# Side-chain swaps in a minibinder against FliS

How can a small protein grip a helical surface where greasy and charged side chains lie close together? This site on the flagellar protein FliS, from Veillonellaceae, mixes methionines, leucines and tyrosines with acidic and basic residues. A binder has to cover the nonpolar parts without leaving polar groups cut off from both water and partners.

Target sequence: MTGQLQRNRSVSKDTERRKAMNTMYDAVMKMEQLLGVYERLIDDLAGYMKENGIDYTNDDSVHPAIMLYSEAGRIYSRLLRTRKMEDLLRMEGEYNLMNGMVNEMKAGAWANLSGEDVSRKVM

Starting binder, 66 residues: MIEEEGDAEEKKRLLEAMERVERKLERYRERISRKNGSSRGRRVRVRIIFDFEELRLEIIIEEEER

Structure prediction before any mutation:
């Protein structure tokens, strides 16, 4: 009896340790993935704006590409405060939405939207 | 023992992944710092600490002068 209880506790302790290590590893790997995809998205937006003569440093501009660029940068900065896997999964969902919006904008789907309509989509 | 080598390899992979993320965050933070008008380059050190009890990441950011 006593030996079985000790063995069971030892196995449970090892299992909990491995779960914690796997959870940490998954979170770090997800963070690395998100840093990569957001960097690429931000670089793609910067390239798009350069190719189309859009000055993202112009405080008076409300171009959709500038708004998406600013929002992507804000989300990227949030990785500095991310603490849990569930937060990282939420940020992954945000990336998927942002990536879809960038593709729609590049395809011309936003050409007739007002600045307010664009702000509502991005924010 | 295979189990001992497996644990050491898992730890090595974790530490290597943490270092890659730390370096990416350092580069990003340094870029932001320059954009905000800092007249001097600053080195940024980022450390990721894992709290095994809370299953939480803690990110510590330090700025150092060049």
């Amino acid at each position: 009896m006593t030996g079985q209880l000790q063995r069971n506790r030892s196995v449970s302790k090892d299992t909990e340790r491995r779960k914690a290590m796997n959870t940490m590893y998954d979170a770090v790997m997800k963070m690395e993935q998100l840093l990569g995809v957001y960097e690429r998205l931000i670089d793609d937006l910067a390239g798009y704006m350069k190719e189309n003569g859009i000055d993202y440093t112009n405080d008076d501009s409300v171009h959709p590409a500038i708004m998406l660029y600013s929002e992507a940068g804000r989300i990227y900065s949030r990785l500095l405060r991310t603490r849990k896997m569930e937060d990282l999964l939420r940020m992954e969902g945000e990336y998927n939405l942002m990536n879809g919006m960038v593709n729609e904008m590049k395809a011309g789907a936003w050409a007739n939207l007002s600045g307010e309509d664009v702000s509502r989509k991005v924010m | 023992m295979i189990e001992e080598e497996g644990d050491a390899e898992e730890k090595k992979r974790l530490l290597e992944a943490m270092e890659r993320v730390e370096r990416k965050l350092e580069r990003y933070r340094e870029r932001i710092s320059r954009k905000n008008g800092s007249s001097r380059g600053r080195r940024v050190r980022v450390r990721i600490i894992f709290d095994f009890e809370e299953l939480r990441l803690e990110i510590i950011i330090e700025e150092e002068e060049r």

The binder meets the site with its first helix, two strands and the loop between them. All structures and effects on binding here are computed, not measured. Each design is compared with the template, the best binder up to that point, and every swap is in the binder.

## Leucine 55 to isoleucine

Binder Leu55, on the second strand, rests against target Ala20. With isoleucine there, predicted affinity falls sharply, and the complex can no longer be modelled reliably. The two residues are isomers, so shape is the likely issue: isoleucine branches closer to the backbone.

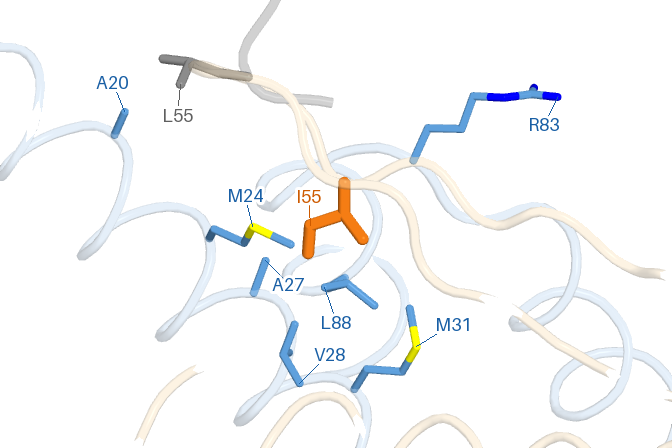
Leucine 55 to isoleucine, overlaid on the template's pose near target Ala20 and Met24, with the old side chain gray, the new one orange and target residues blue. Only one of the repeated predictions is pictured each time, with dashes for its possible hydrogen bonds; only those that persist from model to model count as bonds in the text.

## Leucine 55 to histidine

The same leucine beside target Ala20 now becomes a polar ring. Predicted affinity falls. Histidine only grazes the alanine, whose methyl group is probably better served by a hydrocarbon partner.

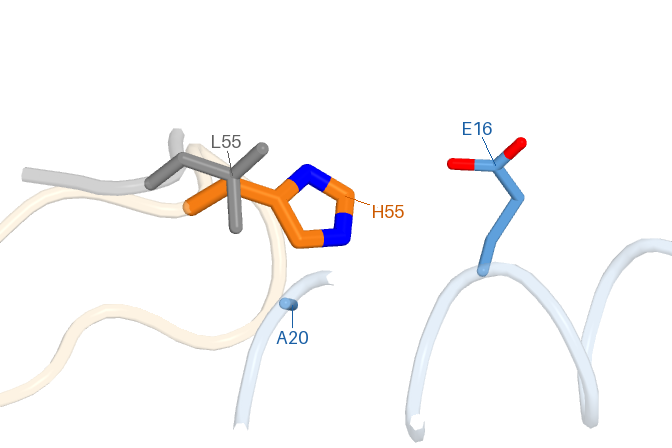
Leucine 55 to histidine, with target Glu16 and Ala20.

## Phenylalanine 50 to tyrosine

On the first strand, binder Phe50 lies against target Met24. Adding a hydroxyl brings a steep fall in predicted affinity and leaves no dependable pose. The hydroxyl may lack room or a hydrogen-bond partner in this nonpolar spot.

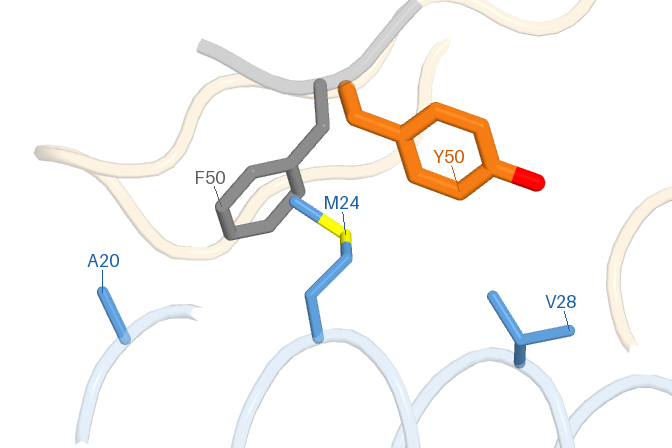
Phenylalanine 50 to tyrosine, with target Ala20, Met24 and Val28.

## Phenylalanine 50 to histidine

This swap offers target Met24 a smaller, nitrogen-containing ring in place of phenylalanine. Again predicted affinity falls a long way, and the binder's placement is uncertain. Both replacements add polarity, which suggests that the position needs a nonpolar side chain.

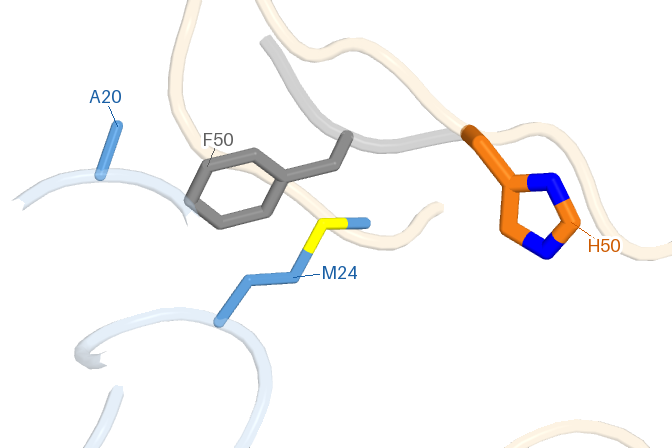
Phenylalanine 50 to histidine, with target Ala20 and Met24.

## Tyrosine 28 to arginine

Binder Tyr28, in the helix, contacts target Tyr76 and Ser77 and hydrogen-bonds to the serine. Arginine makes predicted affinity fall. It still reaches Tyr76 but loses Ser77, and the salt bridge from binder Lys24 to target Glu39 disappears. A flexible, charged chain seems a poorer fit than the flat ring.

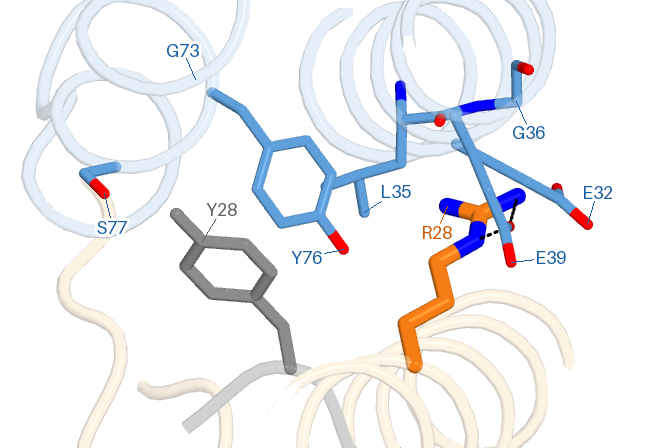
Tyrosine 28 to arginine, with target Glu39, Tyr76 and Ser77.

## Isoleucine 59 to tyrosine

Binder Ile59, on the second strand, sits against target Leu80. Predicted affinity holds about level with tyrosine, and the template is unchanged. The ring keeps Leu80 and adds a hydrogen bond to the backbone of target Thr82. Losses elsewhere may offset this, including binder Ile61's contact with Leu80.

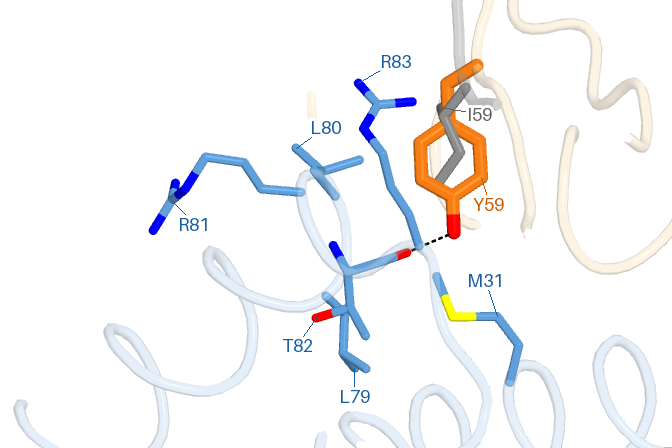
Isoleucine 59 to tyrosine, with target Leu80 and Thr82.

## Aspartate 7 to threonine

Early in the helix, binder Asp7 forms salt bridges with target Arg17 and Arg18. Predicted affinity rises with the neutral threonine, and this design becomes the template. Thr7 hardly reaches Arg18, while binder Lys11 now leans on target Met21. The contacts do not fully explain the gain, though exposed salt bridges often contribute little because water competes for both charges.

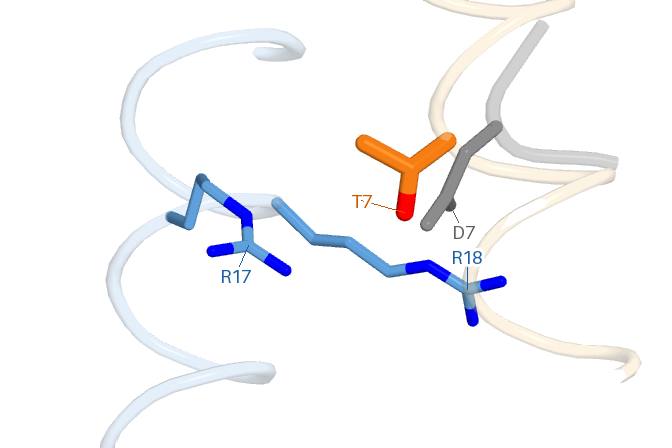
Aspartate 7 to threonine, with target Arg17 and Arg18.

## Leucine 25 to valine

Binder Leu25 faces target Leu35 and Leu80 from the helix. Shortening it raises predicted affinity, so valine is carried forward. Val25 keeps only Leu80, but binder Arg13 gains a hydrogen bond to target Asn22 and binder Ala17 meets target Tyr25. Some other contacts lapse, suggesting that the smaller side chain lets the helix settle differently.

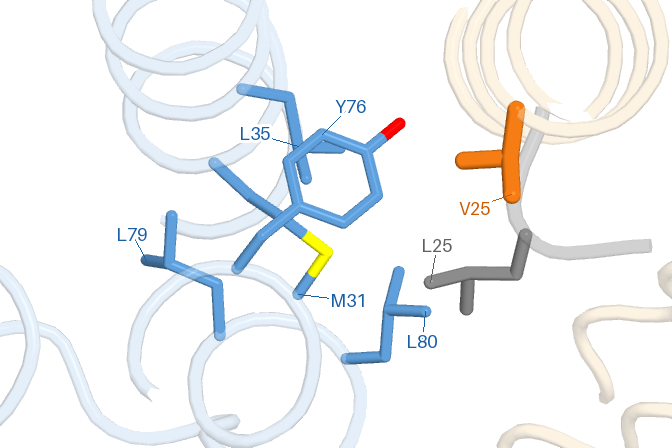
Leucine 25 to valine, with target Leu35 and Leu80.

## Glutamate 5 to aspartate

Binder Glu5, near the start of the helix, has no lasting contact with the target. Predicted affinity is essentially unchanged, and the swap is not kept. Aspartate carries the same charge and likewise finds no partner.

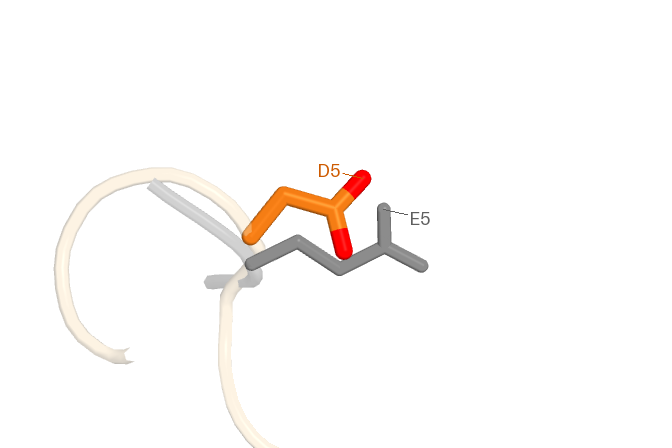
Glutamate 5 to aspartate, with no target residue near enough to draw.

## Alanine 17 to phenylalanine, valine 21 to methionine, lysine 24 to asparagine

Along the binder helix, Ala17 touches target Tyr25, Val21 touches target Glu32, and Lys24 lies against target Leu35 while pairing with Glu39. Changed together, they produce a large fall in predicted affinity and no trustworthy complex. Crowding by the larger residues and loss of the lysine's charge are both plausible, but no single swap can be blamed.

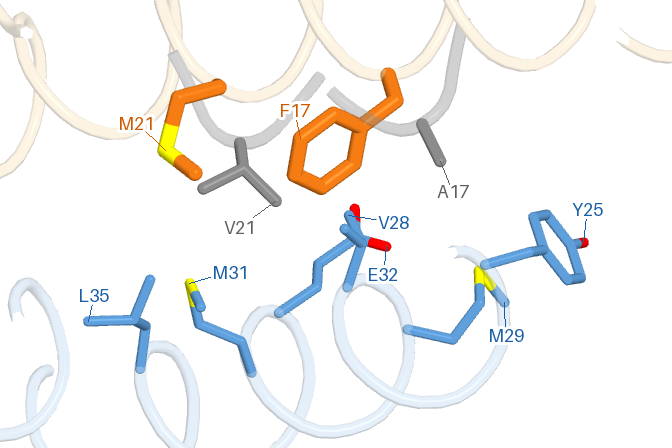
Alanine 17 to phenylalanine and valine 21 to methionine, overlaid on the template's pose near target Tyr25, Val28 and Glu32.

## Valine 21 to serine

Here binder Val21, against target Glu32, is changed alone. Predicted affinity falls heavily, with no reliable pose to inspect. Serine is smaller and polar, so it probably cannot cover the surface that valine does, flanked by target Val28, Met31 and Leu35.

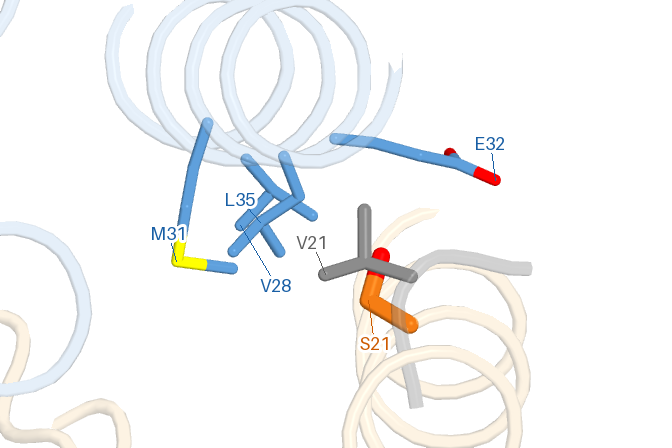
Valine 21 to serine, with target Val28, Met31, Glu32 and Leu35.

## Arginine 56 to threonine

In the current template, binder Arg56 on the second strand makes no consistent target contact. Threonine gives a rise in predicted affinity and joins the template. It nestles against target Arg83 and Lys84, while Arg83 gains a backbone hydrogen bond with binder Leu57 and a salt bridge with binder Glu58. Removing a positive charge beside this basic loop probably helps, as may threonine's preference for strands.

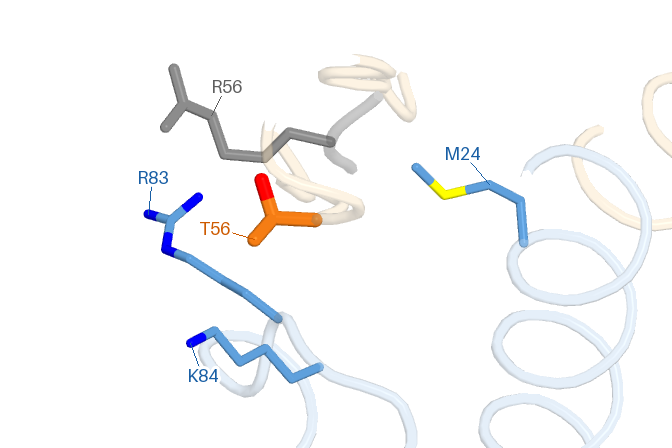
Arginine 56 to threonine, with target Arg83 and Lys84.

## Leucine 55 to isoleucine, beside Thr56

The swap returns on the updated template, where binder Leu55 touches target Ala20 and Met24. Predicted affinity falls, though less severely than before. Isoleucine contacts target Thr23 and Met24 but loses Ala20, again suggesting that leucine's shape suits this spot.

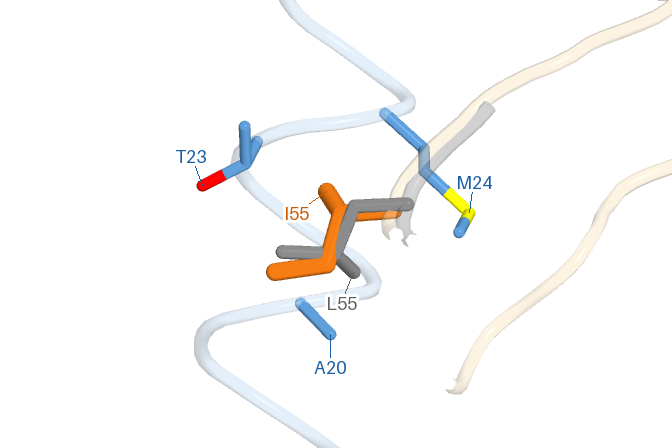
Leucine 55 to isoleucine, with target Ala20, Thr23 and Met24.

## Lysine 24 to arginine, phenylalanine 50 to leucine, phenylalanine 52 to tyrosine

Binder Lys24 now only brushes the target around Leu35 and Glu39. Binder Phe50 contacts target Met24 and Val28, and Phe52, in the loop, contacts target Ala20 and Met21. Predicted affinity rises, and all three swaps enter the template.

Arg24 lies along Leu35 and forms a salt bridge with Glu39. Leu50 keeps Met24, while Tyr52 spans Ala20, Met21 and Met24. This design cannot apportion the credit, but it suggests that position 50 can do without a ring if it stays nonpolar.

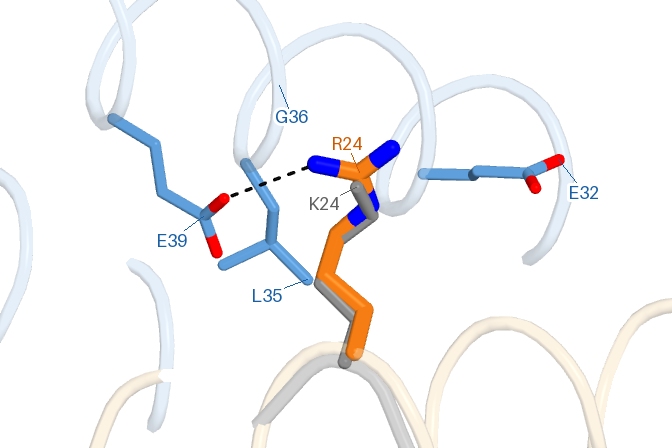
Lysine 24 to arginine, with target Leu35 and Glu39.

## Arginine 24 to lysine

This swap reverses only binder Arg24, the partner of target Leu35 and Glu39. Predicted affinity stays about the same, and the template retains arginine. Lysine touches both residues without the salt bridge. The previous gain therefore probably comes from position 50, position 52 or both.

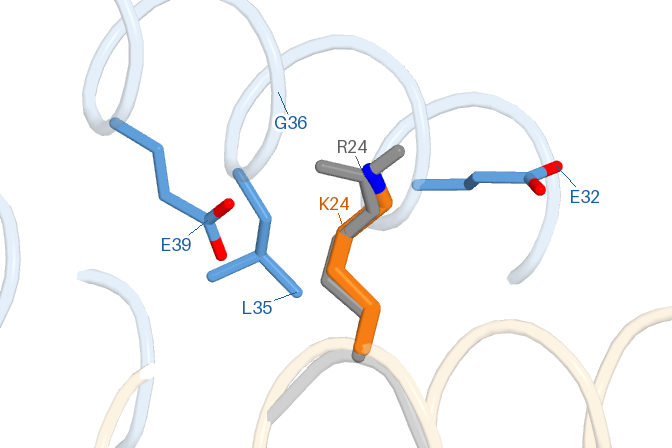
Arginine 24 to lysine, with target Leu35 and Glu39.

## Glutamate 54 to serine

Binder Glu54, in the loop, just skims target Lys84. Serine leaves predicted affinity about where it was and is not adopted. It makes no persistent contact, so the glancing approach to Lys84 appears dispensable.

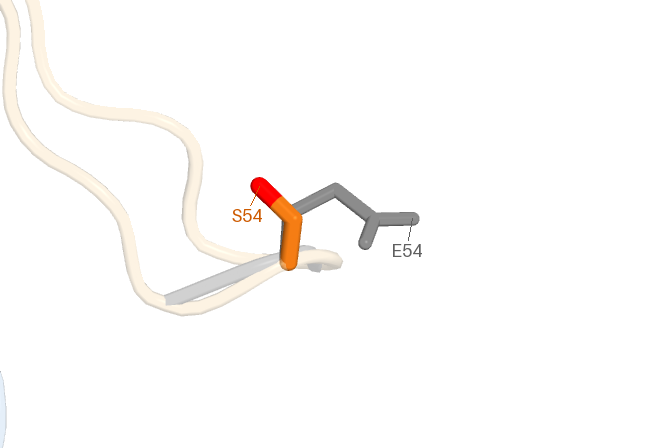
Glutamate 54 to serine, with no target residue near enough to draw.

## Tyrosine 52 to lysine

Binder Tyr52 covers target Ala20, Met21 and Met24. Lysine brings a large fall in predicted affinity and has no stable contact with the target. Its charged tip likely prefers water to this nonpolar patch, which both phenylalanine and tyrosine can cover.

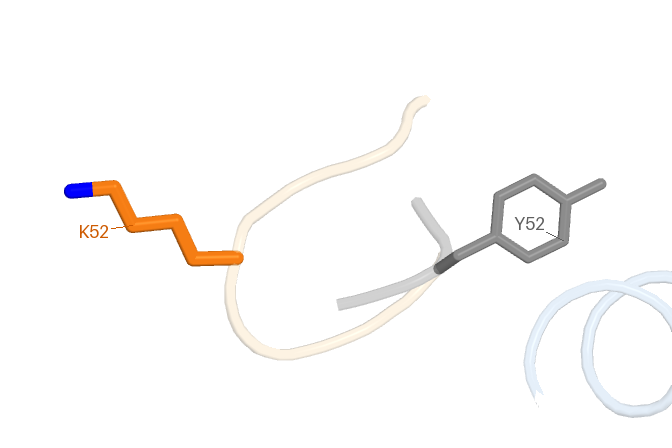
Tyrosine 52 to lysine, with the old binder overlaid on the new pose and no target residue near enough to draw.

## Leucine 14 to isoleucine, arginine 31 to lysine, leucine 55 to glutamate

In the binder helix, Leu14 contacts target Met21 and Tyr25, and Arg31 pairs with target Asp43. Binder Leu55 touches target Ala20, Thr23 and Met24. Predicted affinity falls steeply for the combination.

Ile14 keeps its partners and adds Met24, and Lys31 preserves the salt bridge. Glu55 retains only Ala20, while binder Thr56 loses target Arg83 and Lys84. The charge at position 55 is the leading suspect, given the earlier swaps there, but it is not tested alone.

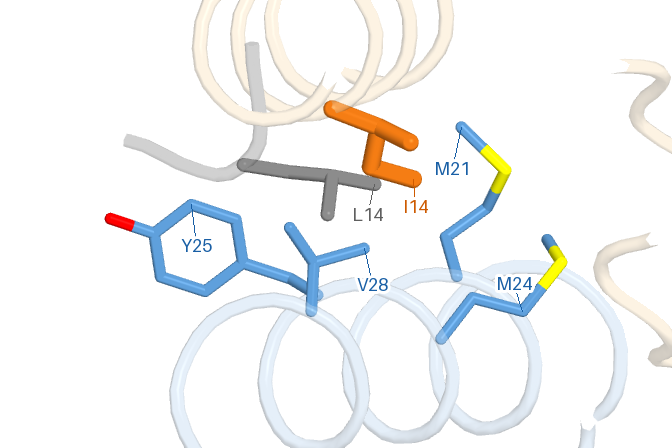
Leucine 14 to isoleucine, with target Met21, Met24 and Tyr25.

## What FliS wants from a binder

The best design carries Thr7, Arg24, Val25, Leu50, Tyr52 and Thr56. Its predicted affinity is far above that of the starting binder, and its interface is modelled with confidence.

Final binder: MIEEEGTAEEKKRLLEAMERVERRVERYRERISRKNGSSRGRRVRVRIILDYEELTLEIIIEEEER

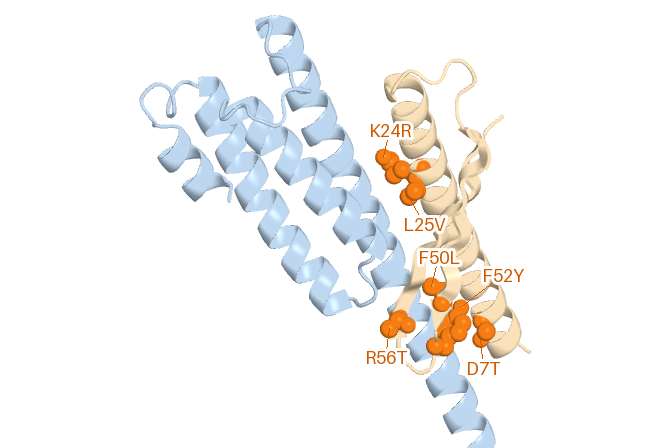
The final complex, with the target pale blue, the binder pale orange and side chains that differ from the start as orange spheres.

The predictions favor close nonpolar cover over target Ala20, Met21 and Met24: a hydrocarbon side chain at binder position 50, an aromatic ring at 52 and leucine at 55. They disfavor polar rings at 50, lysine at 52, and isoleucine or histidine at 55.

Along the binder helix, they favor valine over serine at 21, valine over leucine at 25 facing target Leu80, and tyrosine over arginine at 28 facing target Tyr76. Arginine and lysine serve about equally at 24, beside target Glu39.

Beside the target's Arg83 and Lys84, the predictions favor threonine over a positive charge at binder position 56, where the neighboring Leu57 bonds to the target backbone. Salt bridges alone are a poor guide: predicted affinity rises when those at position 7 are given up and holds steady when the one at 24 is lost.